# Mutating a nanobody against the Holliday junction resolvase RecU

The target, RecU from Pseudomonadota: MRNTGKPTERMFEGSIDALGKQGYYYRIKDAAAIKGLTGRVGTGVDATPSDYICAVKGTTFFCEVKSTQHATLFEFKMLQKGQNAHGKRIIAAGGNYLVMIHRMLTDEWFLVAKKTLVDHETATGRKSITWEELGTFRCTVEKTPAGTRPRW

The starting nanobody, numbered sequentially along its chain: QVQLQESGGGLVQAGGSLRLSCAASERIDGIVYVGWFRQAPGREREFLAQIMWSLGVKYYAESVKDRTTISRDNAKNTVYLEMNNLNADDTGIYFCAASRRYYGYKAEGYDYWGQGTQVTVSS

Modelled complex:
């Protein structure tokens, strides 16, 4: 269930909407949403490449948007295995693939290239990254009545 | 081979501004981030700002975000740092760095380093 991620997605979308004509997002429907729309029982539907396709200030990218209440780190298990496979291929093809991470306890936002997380895992053998290690990827934020959102 | 050269350092009056440039060679293969760091005597290198090369997304250390601007000129392979309202604590060697592969954290995530440029803030 993504109940805890629903406000995160609205704040992310709002951050792009604030760019007006310089921002575009398209939310990619997951397999569960597709099955619900067609009324057909799920056969093996391939994982979507990411949560969003975005265009911001002239650059197009795939983006995963994740949130967590973990006190000290972001766990790589939050990144879906199927999306990881697509991400690897997109990166290898020279495409742009980003991960937007919402630290819910502090209402902070981090924007990191997926390649960065892959390289971190490869170099360290760890399946997580601490909030301190992500510190250099902390976004500038806008405050709204509903909380913070990243500024592009 | 990526070569980074900082310029624009020197003596600055307290309350003044610094404007630094970092020129990069044309042989940037797979650069993801370019950043600015500084180092005061006897201290570790401190992260100031970085820019994601492909998208131009800008990041700032919390301690300097209100008075710091990072920018780039893709045509010149150049990254700039501007910092306002300088004080004596801003004295140090300012380094440009580039990351092709990010591992570790802060300075450890950067593969290529310039030689540094001294900034000295007079009281």
């Amino acid at each position: 269930m993504r109940n805890t991620g629903k406000p995160t997605e609205r704040m992310f979308e709002g951050s792009i909407d604030a760019l007006g004509k310089q921002g575009y997002y398209y939310r990619i429907k997951d397999a569960a949403a597709i099955k619900g729309l067609t009324g057909r029982v799920g056969t093996g539907v391939d994982a979507t490449p990411s949560d969003y396709i975005c265009a911001v200030k002239g650059t197009t990218f795939f983006c995963e948007v994740k949130s967590t209440q973990h006190a000290t780190l972001f766990e790589f298990k939050m990144l879906q295995k199927g999306q990881n496979a697509h991400g690897k291929r997109i990166i290898a093809a020279g495409g742009n693939y980003l991960v937007m991470i919402h630290r819910m306890l502090t209402d902070e936002w981090f924007l990191v290239a997926k390649k960065t997380l892959v390289d971190h895992e490869t170099a360290t053998g760890r399946k997580s990254i601490t909030w301190e290690e992500l510190g250099t990827f902390r976004c500038t934020v806008e405050k709204t009545p509903a909380g913070t959102r990243p500024r592009w | 081979q990526v070569q980074l050269q900082e310029s624009g350092g020197g003596l600055v009056q307290a309350g003044g501004s610094l404007r630094l440039s970092c020129a990069a060679s044309e042989r940037i293969d797979g650069i993801v981030y370019v950043g600015w760091f500084r180092q005061a005597p006897g201290r570790e290198r401190e992260f100031l700002a970085q820019i994601m090369w492909s998208l131009g997304v800008k990041y700032y250390a919390e301690s300097v975000k209100d008075r710091t601007t990072i920018s780039r000129d893709n045509a010149k392979n150049t990254v700039y740092l501007e910092m306002n309202n300088l004080n004596a604590d801003d004295t140090g060697i300012y380094f440009c760095a580039a990351s092709r592969r990010y591992y570790g954290y802060k300075a450890e995530g950067y593969d290529y380093w310039g030689q540094g440029t001294q900034v000295t803030v007079s009281s």

Every structure and binding effect described here was predicted by computation, not measured.

Round 1. V57Y, in the nanobody's CDR2, was predicted to be severely damaging. Val57 had rested against target Leu111, a simple hydrophobic pairing, whereas the tyrosine variant could not be placed reliably on RecU. With no trustworthy new contacts to inspect, the cause was unclear, and the starting design remained the baseline.

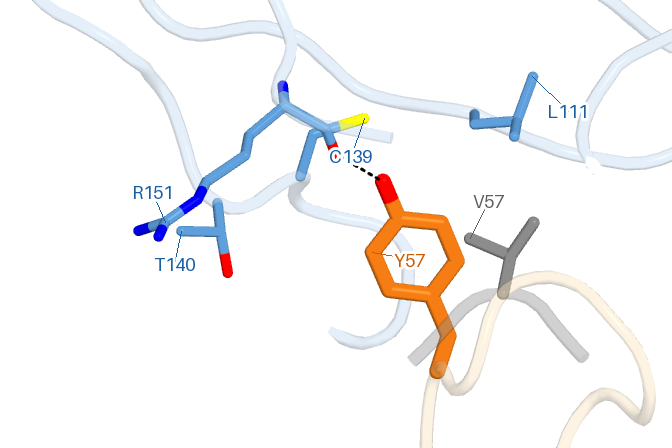
V57Y, with the old side chain in gray, the new in orange, and target Leu111, Cys139, Thr140 and Arg151 in blue. The close-ups each come from a single predicted structure, whose polar contacts are dashed; the text counts only contacts that most of the models share.

Round 2. M52I, also in CDR2, gave a large predicted loss. Met52 had packed against Leu98 on a target strand, and with isoleucine no dependable complex emerged. Both side chains are hydrophobic, so methionine's length and flexibility may have been what counted.

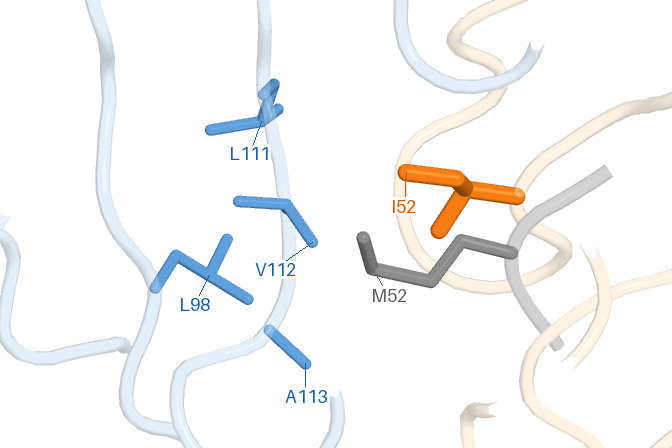
M52I beside target Leu98, Leu111, Val112 and Ala113.

Round 3. With Y59R in CDR2, the modelled interface deteriorated sharply. Tyr59 had hydrogen-bonded to the backbone of target Leu111 and lain against Thr136 and Phe137. Arginine left the binding position uncertain; although it can donate hydrogen bonds, it probably could not reproduce the ring's packing.

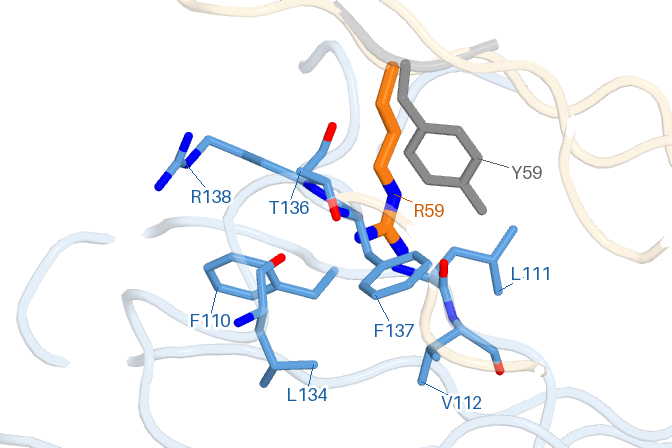
Y59R overlaid on the earlier design's pose, near target Leu111, Thr136 and Phe137.

Round 4. V32D, in CDR1, was computed to be favorable. Val32 had only grazed target Ala113, Lys115 and Thr116, whereas Asp32 packed against Lys115 and formed a salt bridge with it. That charge pairing apparently outweighed both the nearby negative charge of target Asp119 and a lost contact between binder Leu55 and target Phe61. The mutation entered the baseline.

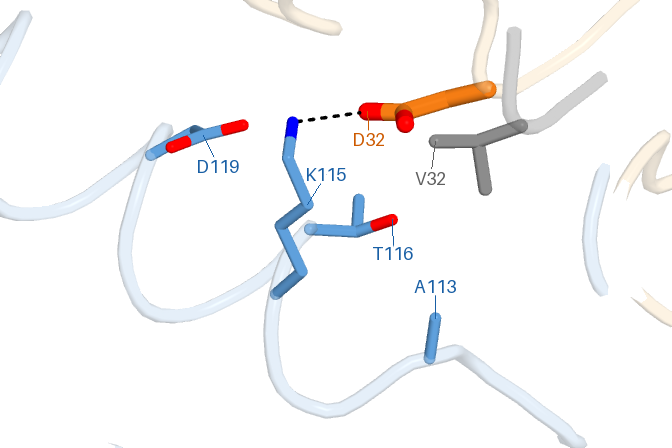
V32D among target Ala113, Lys115, Thr116 and Asp119.

Round 5. V57Y, now made alongside Asp32, increased predicted affinity and was kept. Tyr57 retained valine's contact with target Leu111, reached Cys139 and Trp152, and hydrogen-bonded to the backbone of Arg151. Binder Leu55 regained target Phe61 but lost Leu98. The larger ring seemed to bridge a strand and the adjacent loops. The contacts did not explain why Asp32 changed the result of round 1, but the contrast showed that a mutation's effect can depend on its background.

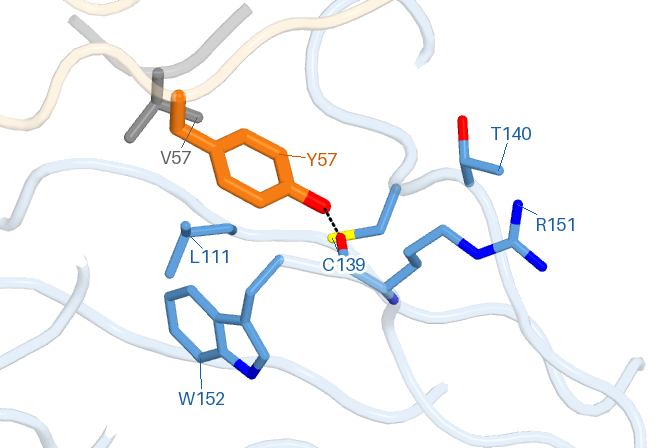
V57Y with target Leu111, Cys139, Arg151 and Trp152.

Round 6. Y33M, in CDR1, was computed to be strongly unfavorable. Tyr33 had hydrogen-bonded to target Thr116 and the backbone of Ala113 while packing against Thr116 and Phe137. Methionine offers neither a hydroxyl nor a ring, which may be why the variant found no convincing position on the target.

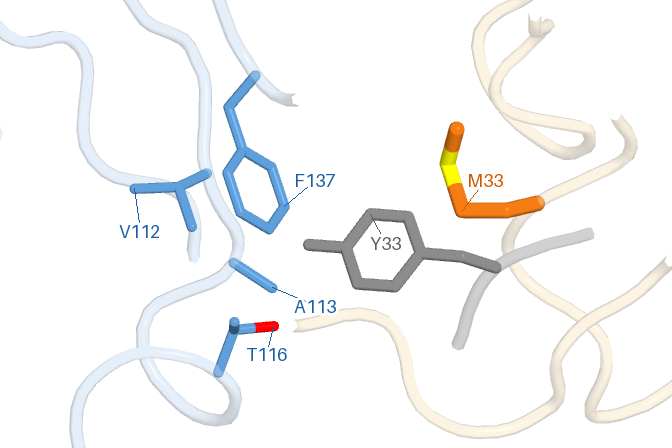
Y33M near target Val112, Ala113, Thr116 and Phe137.

Round 7. M52W lowered predicted affinity steeply. In this baseline Met52 touched target Leu98, Leu111 and Val112, of which Trp52 kept only Leu98. The nanobody also shifted, and its Tyr103 lost contact with target Ala123. Together with M52I, this suggested that the hydrophobic patch suited a slender, adaptable chain better than a branched or bulky one.

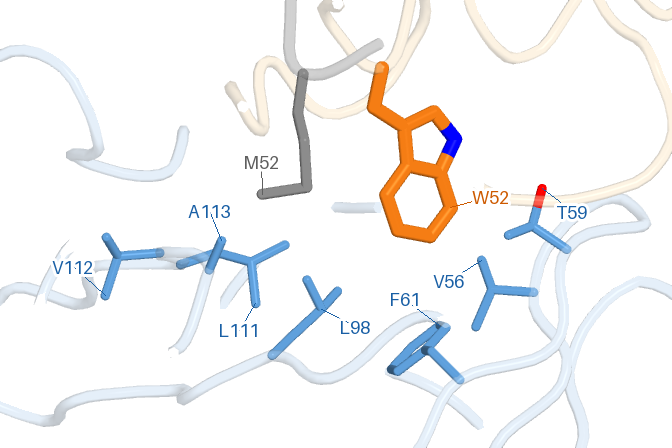
M52W with target Phe61, Leu98, Leu111 and Val112.

Round 8. Y33W brought a large predicted loss. Tyrosine's hydrogen bonds to target Ala113 and Thr116 gave way to a complex too uncertain to interpret. Aromatic character alone was evidently insufficient, perhaps because tryptophan is wider and holds its hydrogen-bond donor in a different place.

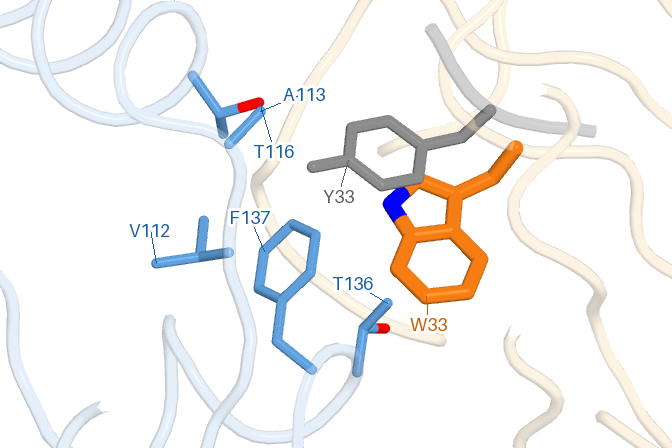
Y33W beside target Ala113, Thr116, Thr136 and Phe137.

Round 9. L55N, in CDR2, was predicted to be highly damaging. Leu55 had nestled against target Thr59, Phe61 and Trp152, while the asparagine variant had no reliable binding arrangement. The two side chains are similar in size, so the likely problem was placing a polar amide on a largely nonpolar surface.

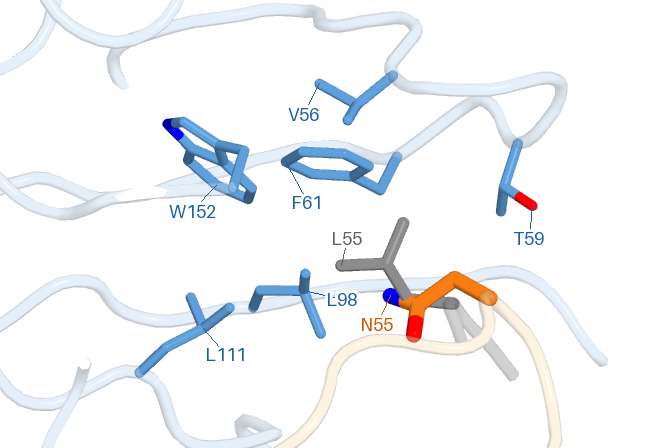
L55N overlaid on the earlier design's pose, near target Thr59, Phe61 and Trp152.

Round 10. After Y33R, the modelled interface deteriorated badly. Tyr33 had engaged target Ala113, Thr116 and Phe137, but no credible placement was found with arginine. A hydrophobic chain, a larger ring and a charged chain had now all fared poorly, suggesting that this site depended on tyrosine's particular combination of ring and hydroxyl.

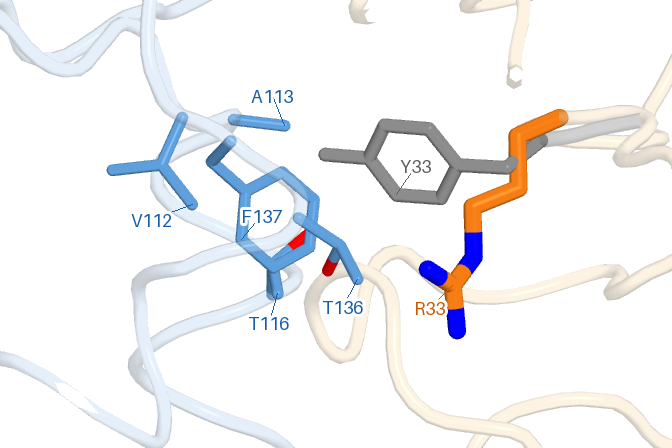
Y33R overlaid on the earlier design's pose, with target Ala113, Thr116 and Phe137.

Round 11. R101D, in CDR3, was predicted to be tolerated, with essentially no change. Arg101 had leaned on target Asp119, and Asp101 put a like charge near that residue. The contacts did not explain why repulsion cost so little, though screening by solvent was one possibility. The baseline kept arginine.

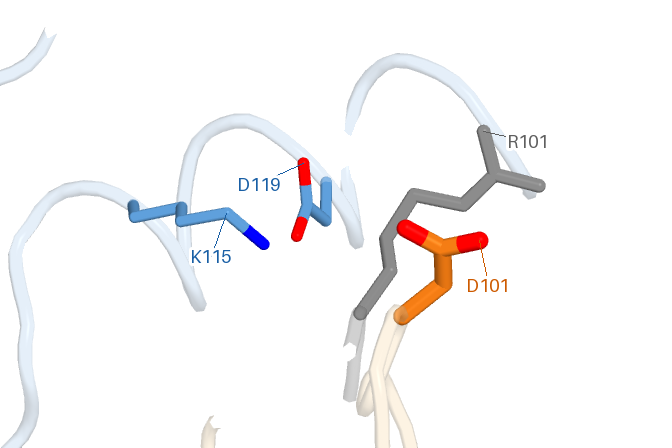
R101D with target Lys115 and Asp119.

Round 12. Q50N, in CDR2, caused a large drop in predicted affinity. Gln50 had hydrogen-bonded to the backbone of Thr136 in a target loop, whereas Asn50, one methylene shorter, scarcely reached that residue. The backbone of binder Gly104 gained a hydrogen bond to Thr136, but this apparently did not compensate.

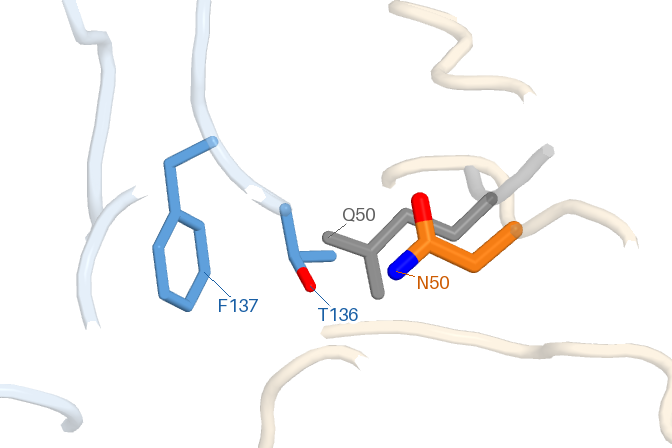
Q50N next to target Thr136 and Phe137.

Round 13. Y59V was computed to be very unfavorable. Tyr59 had packed against target Leu111 and Phe137 and bonded to the Leu111 backbone; with valine, the nanobody's placement became doubtful. Arginine had offered polar groups and valine offered a small hydrophobic surface, so the position seemed to need hydrogen bonding and broad packing together.

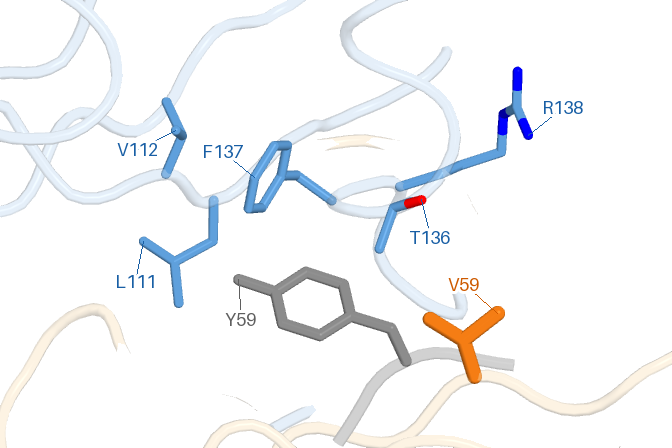
Y59V among target Leu111, Val112, Thr136 and Phe137.

Round 14. With L55I, the modelled interface improved. Ile55 kept leucine's contacts with target Thr59 and Phe61, gave up Trp152, and added Asn96 and Leu98. Elsewhere, binder Lys106 came to rest on target Thr136. Moving the side chain's branch point preserved the hydrophobicity that asparagine had lacked and probably fitted these strands more closely. Ile55 joined Asp32 and Tyr57 in the baseline.

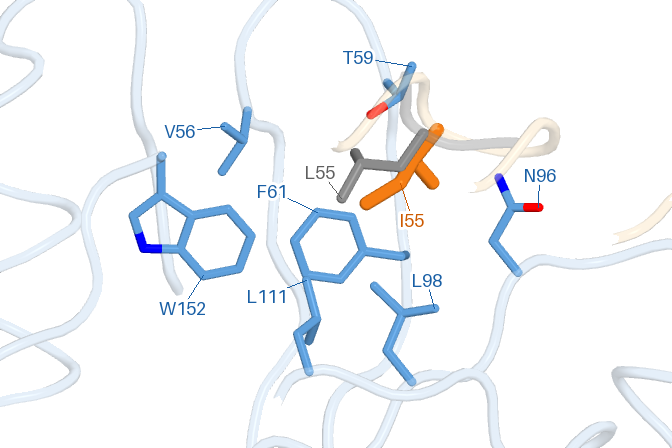
L55I with target Thr59, Phe61, Asn96, Leu98 and Trp152.

Round 15. Q50W was predicted to be severely damaging. Gln50 had both packed against target Thr136 and bonded to its backbone, and the tryptophan variant yielded no trustworthy complex. A rigid double ring presumably could not fit where the slim amide had reached.

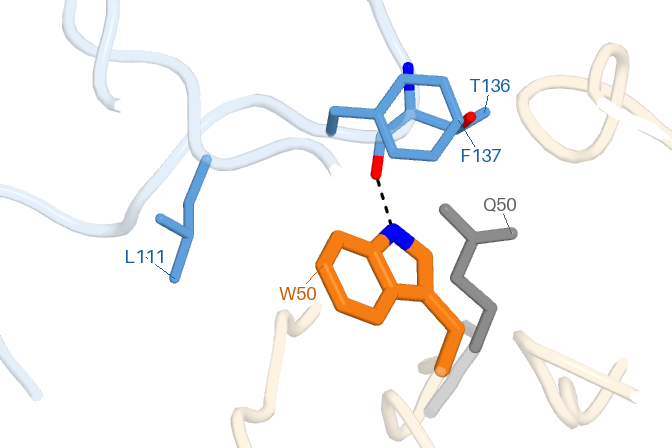
Q50W near target Leu111, Thr136 and Phe137.

Round 16. Y57V, a return to the starting residue, gave a predicted loss. Val57 still touched target Leu111 and Trp152 but lacked tyrosine's contact with Cys139 and its hydrogen bond to the Arg151 backbone. This supported the value of tyrosine's extra reach in designs carrying Asp32, and Tyr57 stayed.

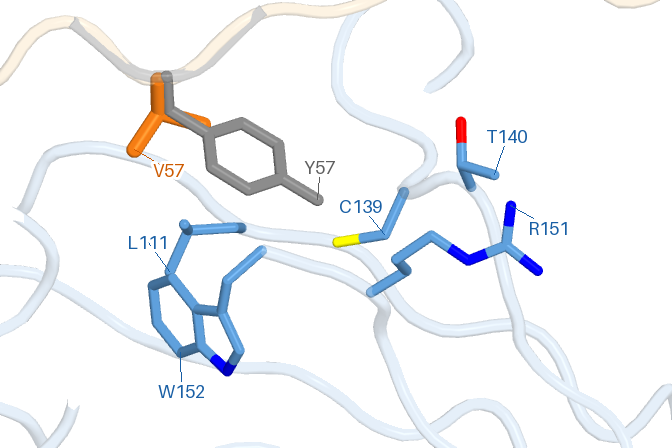
Y57V beside target Leu111, Cys139, Arg151 and Trp152.

Round 17. Q50N, repeated on the baseline containing Ile55, decreased predicted affinity, though less drastically than in round 12. This time Asn50 kept the hydrogen bond to the backbone of target Thr136 but lost glutamine's packing against it. In both backgrounds, the shorter amide seemed unable to do glutamine's whole job.

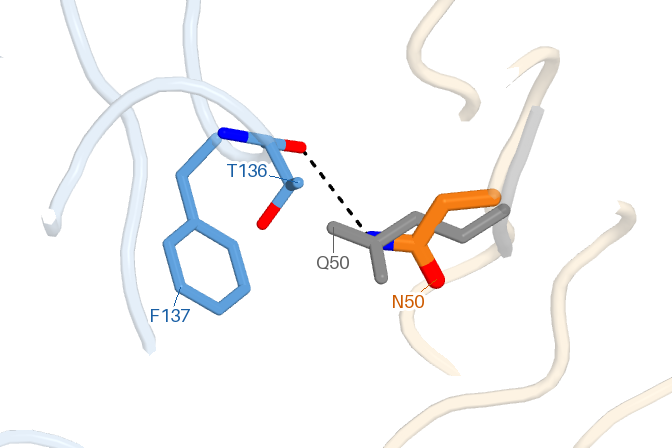
Q50N with target Thr136 and Phe137.

Round 18. D32K was computed to be unfavorable and was not kept. The salt bridge to target Lys115 disappeared, and Lys32 found no lasting partner. Binder Tyr33 also lost its packing against target Thr116, binder Met52 lost target Ala113, and the backbone of binder Arg100 lost its hydrogen bond to Lys115. Repulsion between the two lysines may have loosened the surrounding interface.

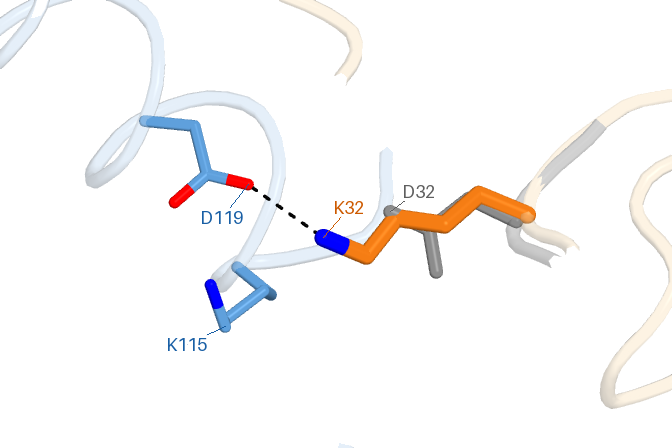
D32K near target Lys115 and Asp119.

The best design overall carried V32D, L55I and V57Y. It showed a large predicted gain over the start, and its interface was modelled with confidence.

Its sequence: QVQLQESGGGLVQAGGSLRLSCAASERIDGIDYVGWFRQAPGREREFLAQIMWSIGYKYYAESVKDRTTISRDNAKNTVYLEMNNLNADDTGIYFCAASRRYYGYKAEGYDYWGQGTQVTVSS

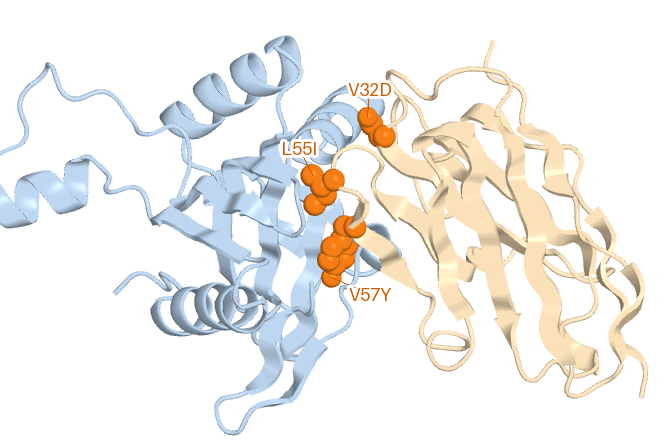
The whole final complex, with the target in pale blue, the binder in pale orange, and side chains that differ from the start as orange spheres.

Against this face of RecU, the predictions favored tyrosines that combined packing with a hydrogen bond to the target's backbone: binder Tyr33 to Ala113, Tyr59 to Leu111 and, once Asp32 was present, Tyr57 to Arg151. Binder Gln50 played a similar double role at target Thr136. On the target strands around Phe61, Leu98 and Leu111, they favored hydrophobic side chains of particular shapes, namely flexible methionine at binder position 52 and isoleucine at 55. At position 32 they favored a negative charge facing target Lys115. CDR3 added contacts, including those of Tyr102, Tyr103 and Tyr105, but only position 101 was varied there, and it tolerated a charge reversal.

The predictions argued against replacing the binder's Tyr33 or Tyr59, shortening or enlarging Gln50, putting a branched or bulky residue at 52, making 55 polar, or placing a positive charge at 32.